Interface edits in a nanobody designed against a DUF2511 domain-containing protein

The starting design was a 124-residue nanobody (VHH) that lay against helices and loops of a DUF2511 domain-containing protein from Gammaproteobacteria, chiefly through CDR3. All structures and binding effects described here were computed, not observed. Numbering runs sequentially along each chain, without an antibody scheme.

Target sequence: MNIRTTLIVVILFALSGCGQSSSSGLEVSKGEFGESWPFTVESGVVDCVDGQAAIFKTGGTSYQLNGFARSSGYAPIDPIWRENPEIPGVRVNIGSMIDLALEQC

Starting nanobody sequence: QVQLQESGGGLVQAGDSLRLSCAASGRGFSLYAMGWFRQAPGKEREFVAGIDAVDGSTHYADFVKGRFTISRDNVKNTVYLQMNSLKPEDTAVYYCAANRVDIEILKSGNNNYWGQGTQVTVSS

The two are predicted to dock like this:
């Protein structure tokens, strides 16, 4: 029968052997960061574009984290940037996410 | 993590010039928006000048436009404030600020790293 032949194993091995077809960036989540998590969404991917642009990808949208990303036309972070409920006008510090994104350069 | 140290403050007479320096330690200085704020006794800290990382554009509060010049040296990881035609009203503690996001967030005061400040005193 057609299963477990050398041809099937070779095909699966060739496809599996390249096992580094990962998306770029670093996955991050609220569970990992707890209270320091700066977004209103629960997870996404931080990444670096063009060596300087820090972005956060979630829900099919790539958001700017720094001015380099904004100048490249990425979506404003404002709608998903969590506010500190105890200090009016202050956003949760986003610097650690920018640092992680820039490490992906 | 960036650390900021101001220097160059002092006592001067009205009309004098003074140059403030802010040395930054840590990686990625060229990616930060940098700026200066000041706080006079009994007043809130206020934006003075800023320089964006993206395009090097300079931004000034209305009260200092034309008298002060901000610049940066990405090799020495230093930002400067050249203050000319100083007035007694310029007397304040001057703070260096750095922001990982951009110049607009720096100007708002959100998410800034701050130096400890340097005193500028302008006598009449």
């Amino acid at each position: 029968m057609n299963i477990r032949t050398t041809l099937i194993v070779v095909i699966l091995f060739a496809l599996s052997g390249c096992g580094q077809s990962s998306s770029s960036g670093l996955e991050v989540s609220k569970g990992e960061f707890g209270e320091s998590w700066p977004f209103t969404v629960e997870s996404g991917v931080v990444d670096c574009v063009d060596g300087q642009a820090a972005i956060f990808k979630t829900g099919g949208t790539s958001y700017q984290l720094n001015g380099f990303a904004r100048s490249s036309g990425y979506a404003p972070i404002d709608p998903i940037w969590r506010e500190n409920p105890e200090i009016p006008g202050v956003r949760v510090n986003i610097g650690s996410m920018i640092d992680l994104a820039l490490e992906q350069c | 993590q960036v650390q900021l140290q101001e220097s160059g403050g002092g006592l001067v007479q009205a009309g004098d010039s003074l140059r403030l320096s802010c040395a930054a330690s840590g990686r990625g200085f060229s990616l930060y928006a940098m700026g200066w704020f000041r706080q006079a006794p009994g007043k809130e800290r206020e934006f003075v000048a800023g320089i964006d990382a993206v395009d090097g554009s300079t931004h000034y509060a209305d009260f200092v436009k034309g008298r002060f010049t901000i610049s940066r040296d990405n090799v020495k990881n230093t930002v400067y404030l050249q203050m000319n035609s100083l007035k007694p009203e310029d007397t304040a503690v001057y703070y260096c600020a750095a922001n990982r996001v951009d110049i607009e967030i720096l100007k708002s005061g959100n998410n800034n790293y701050w130096g400890q400040g340097t005193q500028v005193t302008v006598s009449s």

Binder L31 in CDR1 and A53 and V54 in CDR2 gathered around target F68. In CDR3, R100 formed a salt bridge with target D99, V101 made a backbone hydrogen bond with target G67, I105 and N111 rested on target W81, and N110 and N111 bonded to the target backbone around R91. Each candidate carried paired binder edits and was compared with the baseline, the best design up to that point.

The first candidate combined L31->I and V101->T, changing residues that touched target F68 and G67, respectively. Much weaker binding was computed, and no reliable pose emerged. Branching nearer the backbone at 31, or a new hydroxyl at 101, may have disturbed the fit.

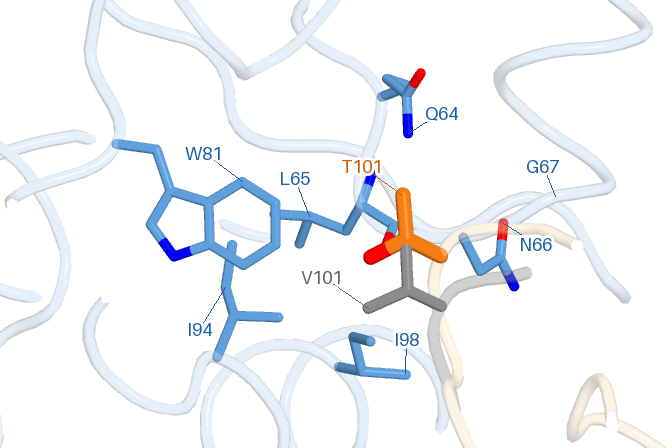
V101->T near target Q64, G67 and W81, with the old side chain gray, the new one orange and target residues blue. Dashes in these pictures mark polar contacts in a single prediction; only those that persist from model to model count as bonds in the text.

R100->H and N111->Y replaced the salt-bridge partner of target D99 and an asparagine bonded to the backbone of target R91 and I94. Relative to the baseline, they were predicted to weaken the association greatly. The complex could not be placed with confidence. Histidine is shorter than arginine and mostly uncharged, and tyrosine is much bulkier than asparagine, so either could have broken these polar anchors.

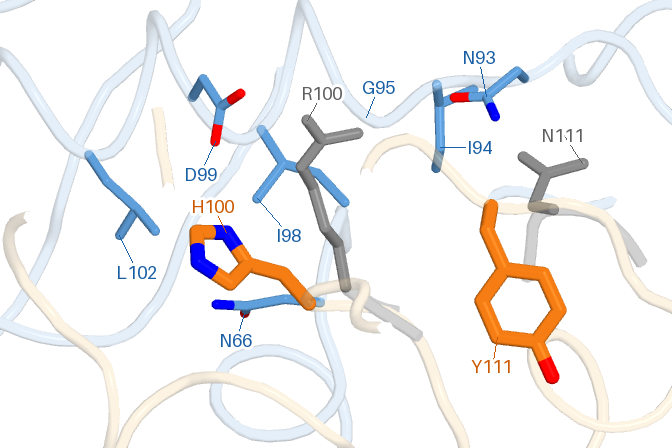
R100->H and N111->Y with target N93, I94, I98 and D99.

A53->G removed a methyl group from against target F68, while V101->Y enlarged the residue bonded to target G67. The binding outlook was likely negative. No dependable pose was found, leaving lost packing at 53 and crowding at 101 as possible causes.

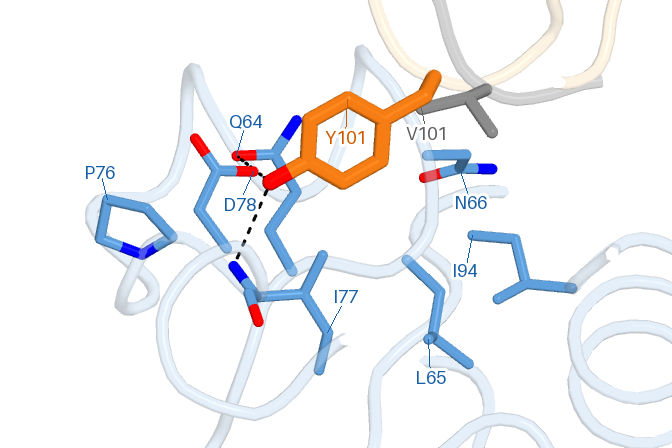
V101->Y with target Q64, L65 and I77.

L31->Q made a contact with target F68 polar, and S108->T changed a CDR3 residue with no steady target contact. Tighter binding was computed, and both edits entered the baseline. Q31 only grazed target F68 and L102, and T108 stayed clear of the target, but binder D102 gained a hydrogen bond to target Q64. A small adjustment of CDR3 may have helped, although the edited residues' own contacts did not explain the gain.

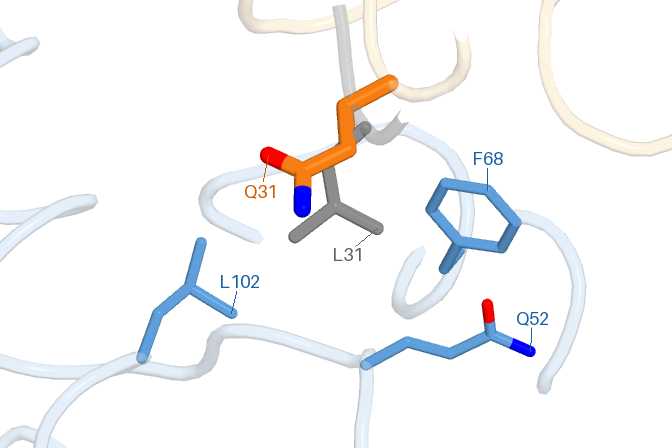
L31->Q with target Q52, F68 and L102.

R100->K altered the partner of target I98 and D99, and V101->R put a charge on a residue now also packed against target W81. The pair was predicted to weaken the association. K100 kept the salt bridge, but R101 lay close to the like charge of target R70. Binder D102 exchanged target Q64 for R70, and N110 lost its hydrogen bonds to the target backbone. Repulsion and loop displacement plausibly contributed.

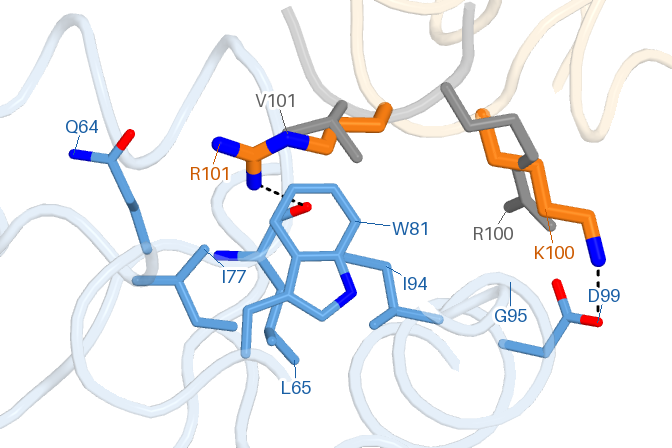
V101->R and R100->K with target L65, W81, G95 and D99.

V54->P changed a CDR2 residue lying on target G67 and F68, and N111->M changed one touching target W81 and the R91 backbone. The outlook for binding was strongly negative, with no trustworthy pose. Proline restricts a loop's shape, and methionine lacks asparagine's hydrogen-bonding amide; either might have been responsible.

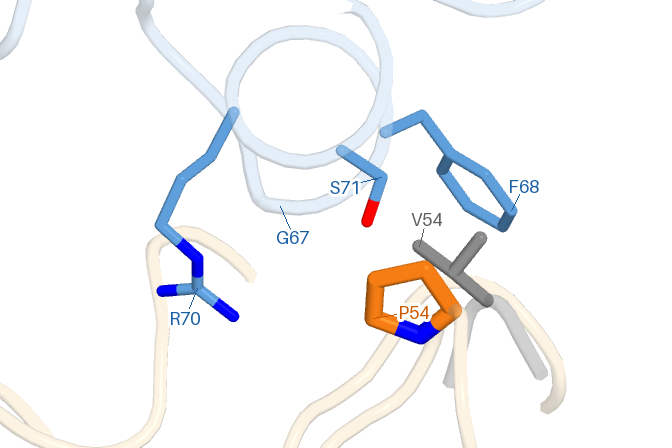
V54->P with target G67, F68, R70 and S71.

A53->K lengthened a small side chain on target F68, and D102->N neutralized the partner of target Q64. Computed binding was much weaker, and the nanobody found no well-defined position. Lysine may have been too large for the space beside F68, although the lost charge at 102 could also have mattered.

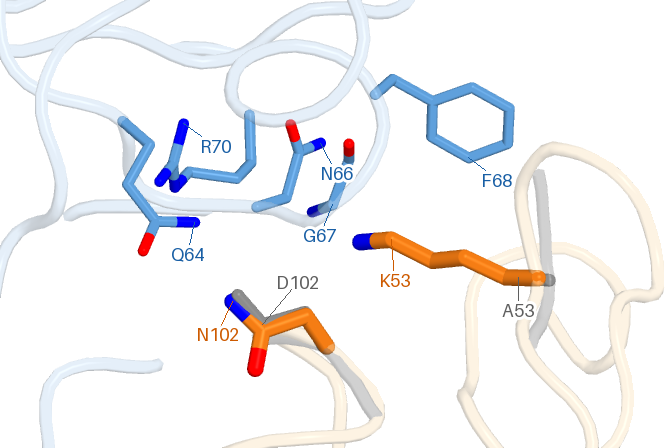
D102->N and A53->K laid onto the baseline pose, with target Q64, F68 and R70.

Q31->L restored the original residue at a light contact with target F68 and L102, alongside A53->K on the same aromatic ring. Compared with the baseline, a far weaker association was predicted. The pose was again uncertain. Since leucine had been accommodated in the starting design, the lysine seemed the likelier obstacle.

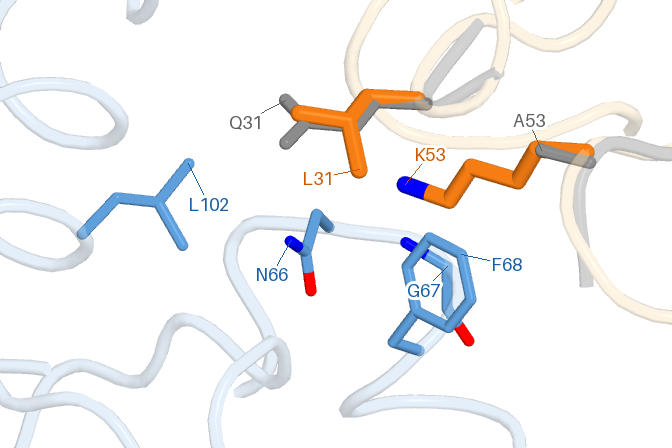
Q31->L and A53->K laid onto the baseline pose, with target G67, F68 and L102.

I105->L and N111->P changed residues that both packed on target W81. Their binding outlook was likely very unfavorable, and no reliable complex was obtained. Leucine is a mild substitute for isoleucine, so proline, which removes the amide side chain and constrains CDR3, was the more probable cause.

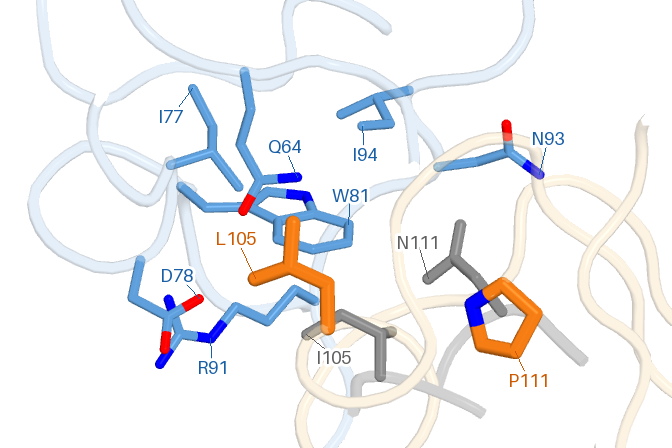
N111->P and I105->L with target I77, W81 and R91.

Q31->N shortened the side chain grazing target F68 and L102, and V101->Y enlarged the one at target G67 and W81. Far weaker binding was computed. Yet N31 packed on F68, and Y101 kept its backbone bond, reached target L65 and I77, and hydrogen-bonded to target Q64. Binder D102 formed a salt bridge with target R70. These added contacts did not account for the decline.

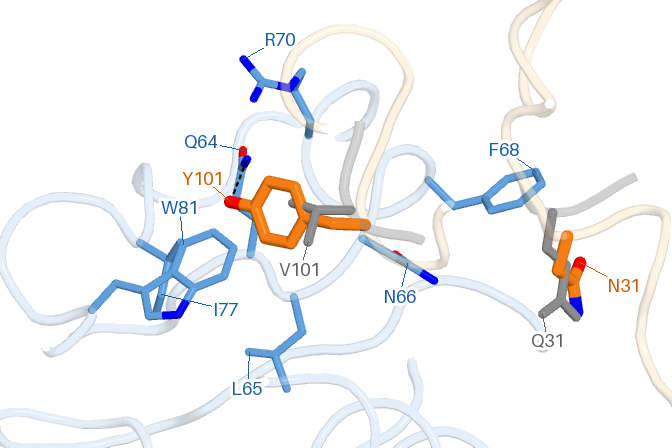
V101->Y and Q31->N with target Q64, L65, F68, I77 and W81.

Q31->L, at the edge of target F68, was next paired with V54->T, which lay on target G67 and F68. Together they were predicted to weaken the association markedly. Both new residues packed on F68, but binder D102 lost its bond to target Q64, and N110 lost contacts with target G89 and R91. The cost may have come from this shift in CDR3 or from a hydroxyl in a nonpolar contact.

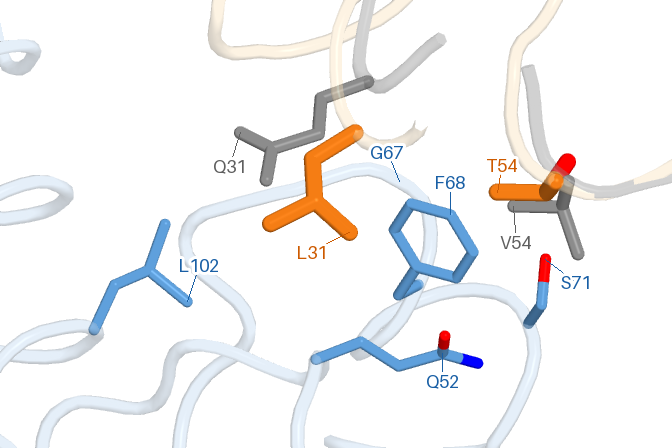
V54->T and Q31->L with target G67, F68, S71 and L102.

Another candidate joined Q31->L, beside target F68 and L102, with D102->S, which shortened the partner of target Q64. The binding outlook was strongly negative. With no credible pose, the loss could not be assigned to either position, though both edits changed polar groups at the interface.

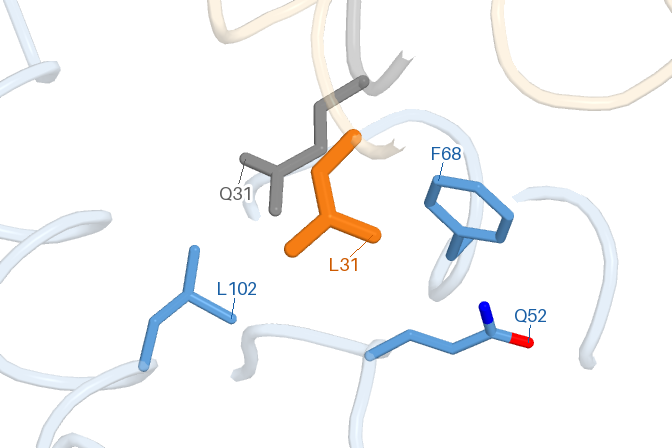
Q31->L with target Q52, F68 and L102.

V101->Y and N110->Y put aromatic rings in place of residues that touched target G67 and W81, and target G89, V90 and R91, respectively. The computation gave much weaker binding. Y101 made broad contacts and bonded to target R70 but lost the backbone link to G67, while Y110 packed on target I87 and V90 without hydrogen bonds. Binder A53 left target F68, and N111 left W81. The added bulk probably pushed the loops out of position.

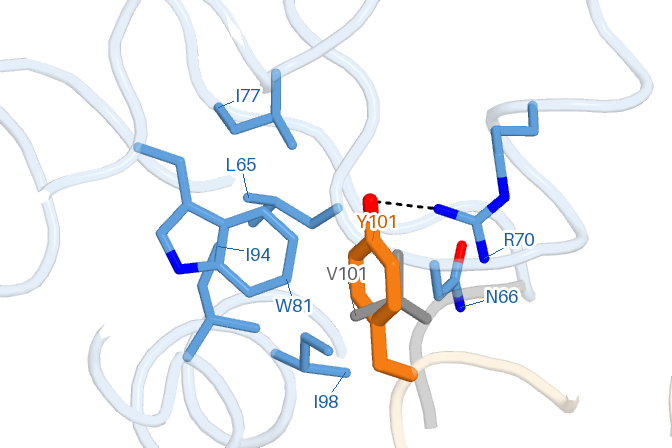
V101->Y with target L65, R70, I77, W81 and I94.

M34->F changed a CDR1 residue with no steady target contact, and D102->S again replaced the partner of target Q64. Relative to the baseline, the pair was predicted to strengthen the association, and both edits were kept. S102 packed on target R70. Binder Q31 gained a hydrogen bond to target N66 and settled onto target F68 and L102, although N110 lost contact with target R91. F34 remained off the interface and may have repositioned CDR1. Because D102->S had fared poorly with L31, its value seemed to depend on the surrounding sequence.

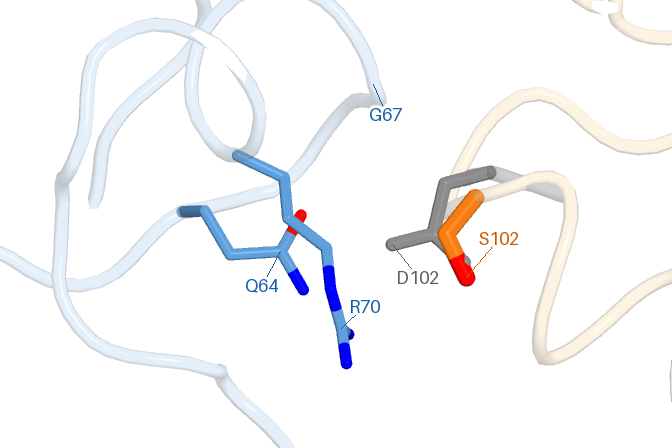
D102->S with target Q64, G67 and R70.

I105->K and N111->V altered the residues resting on target W81, the latter also bonded to the target R91 backbone. The outlook for binding was likely much poorer, and the pose was unresolved. A charge in a hydrophobic contact and the loss of the amide were both plausible causes.

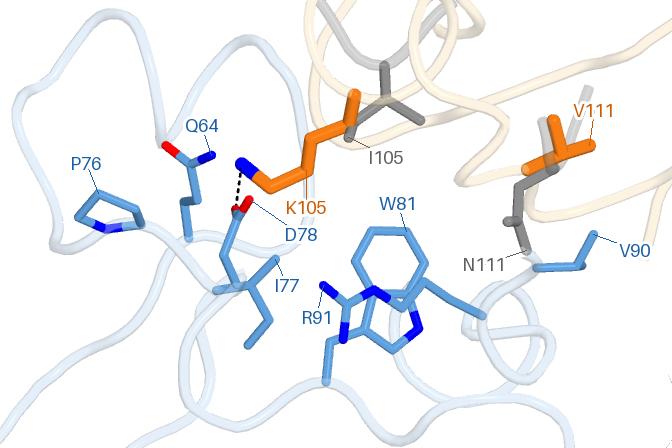
N111->V and I105->K with target I77, W81 and R91.

V101->N made the residue at target G67 and W81 polar, while Y113->R replaced a CDR3 residue that brushed target N93. Computed binding fell sharply, and no convincing pose remained. Asparagine may have packed poorly against W81, though the new arginine could have contributed.

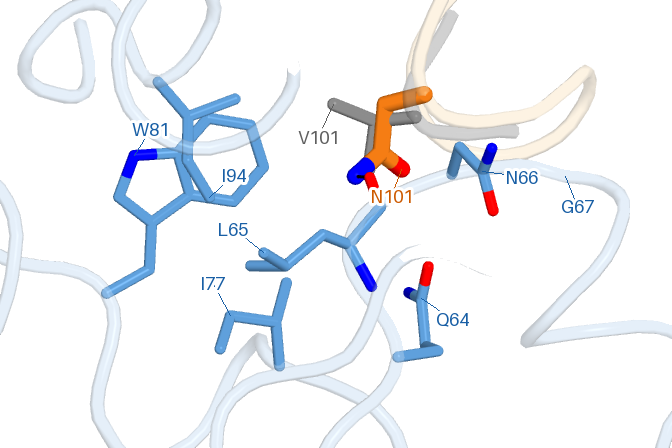
V101->N with target L65, G67, W81 and I94.

Q31->N shortened the side chain now bonded to target N66, and S102->Y enlarged the one against target R70. They were predicted to leave a far weaker association than the baseline. No pose could be trusted. Asparagine may have fallen short of N66, or tyrosine may have crowded R70.

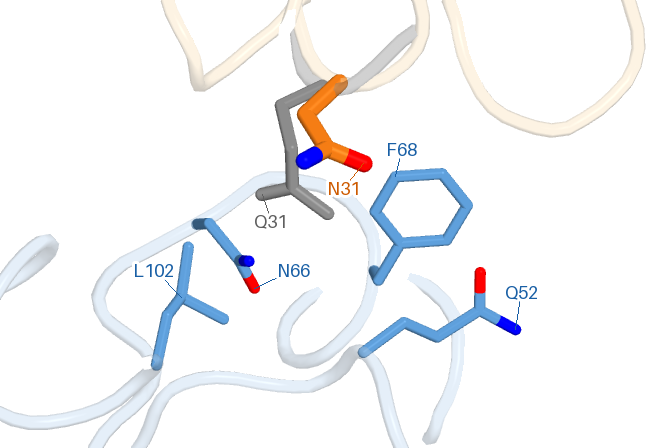
Q31->N laid onto the baseline pose, with target N66, F68 and L102.

N99->T changed a CDR3 residue without steady target contact, and N110->L replaced one that bonded to the target G89 backbone and packed on target V90. The binding outlook was likely positive, and both edits were carried forward. T99 stayed off the target and L110 only skimmed G89 and V90, but binder Y113 gained a hydrogen bond to target N93. The benefit was probably indirect, through the shape of CDR3.

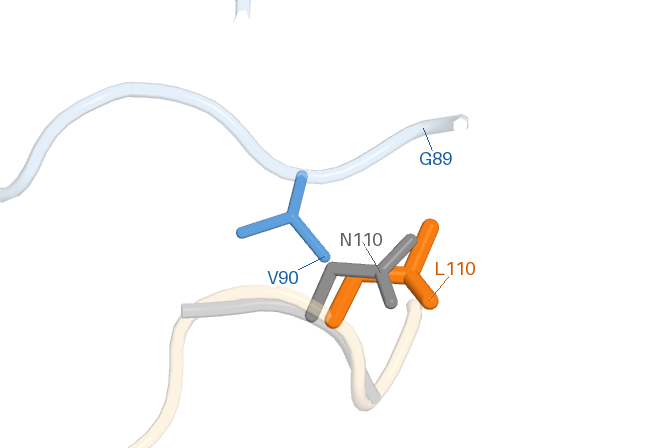
N110->L with target G89 and V90.

This candidate was the best overall, carrying L31->Q, M34->F, N99->T, D102->S, S108->T and N110->L. It had a confidently modelled interface and was predicted to bind far better than the starting design.

Final nanobody sequence: QVQLQESGGGLVQAGDSLRLSCAASGRGFSQYAFGWFRQAPGKEREFVAGIDAVDGSTHYADFVKGRFTISRDNVKNTVYLQMNSLKPEDTAVYYCAATRVSIEILKTGLNNYWGQGTQVTVSS

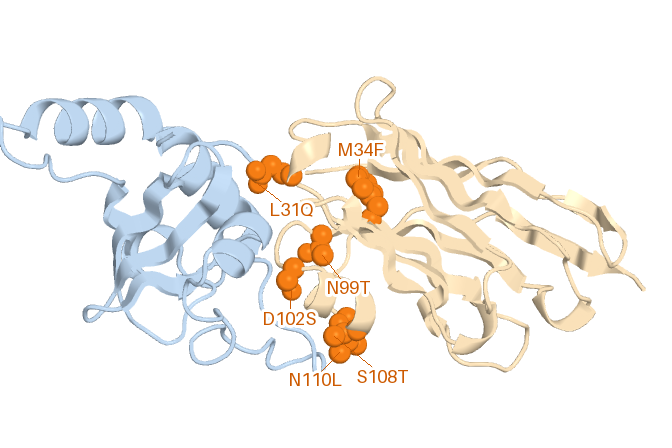
The final complex, with the target pale blue, the binder pale orange and side chains that differ from the start as orange spheres.

The predictions favored a binder that surrounded target F68 with compact A53 and V54 and with Q31, whose amide reached target N66 and the Q52 backbone. In CDR3, they favored R100 to pair with target D99 and pack on I98, a small hydrophobic V101 whose backbone met target G67, I105 on target W81, and N111 bonded to the target R91 backbone. Y113 added a hydrogen bond to target N93. Every candidate that changed binder position 53, 54, 100, 101, 105 or 111 was predicted to bind less well, although paired edits prevented separate attribution.

Room for change lay at binder positions 34, 99 and 108, away from the target, and at 102 and 110, where serine and leucine were accommodated in suitable combinations. The predictions argued against bulk or charge at 53 and 101, proline in the contacting loops, and removal of the amide at 111. Preserving the fit around target G67, F68 and W81 appeared to matter more than adding contacts with larger side chains.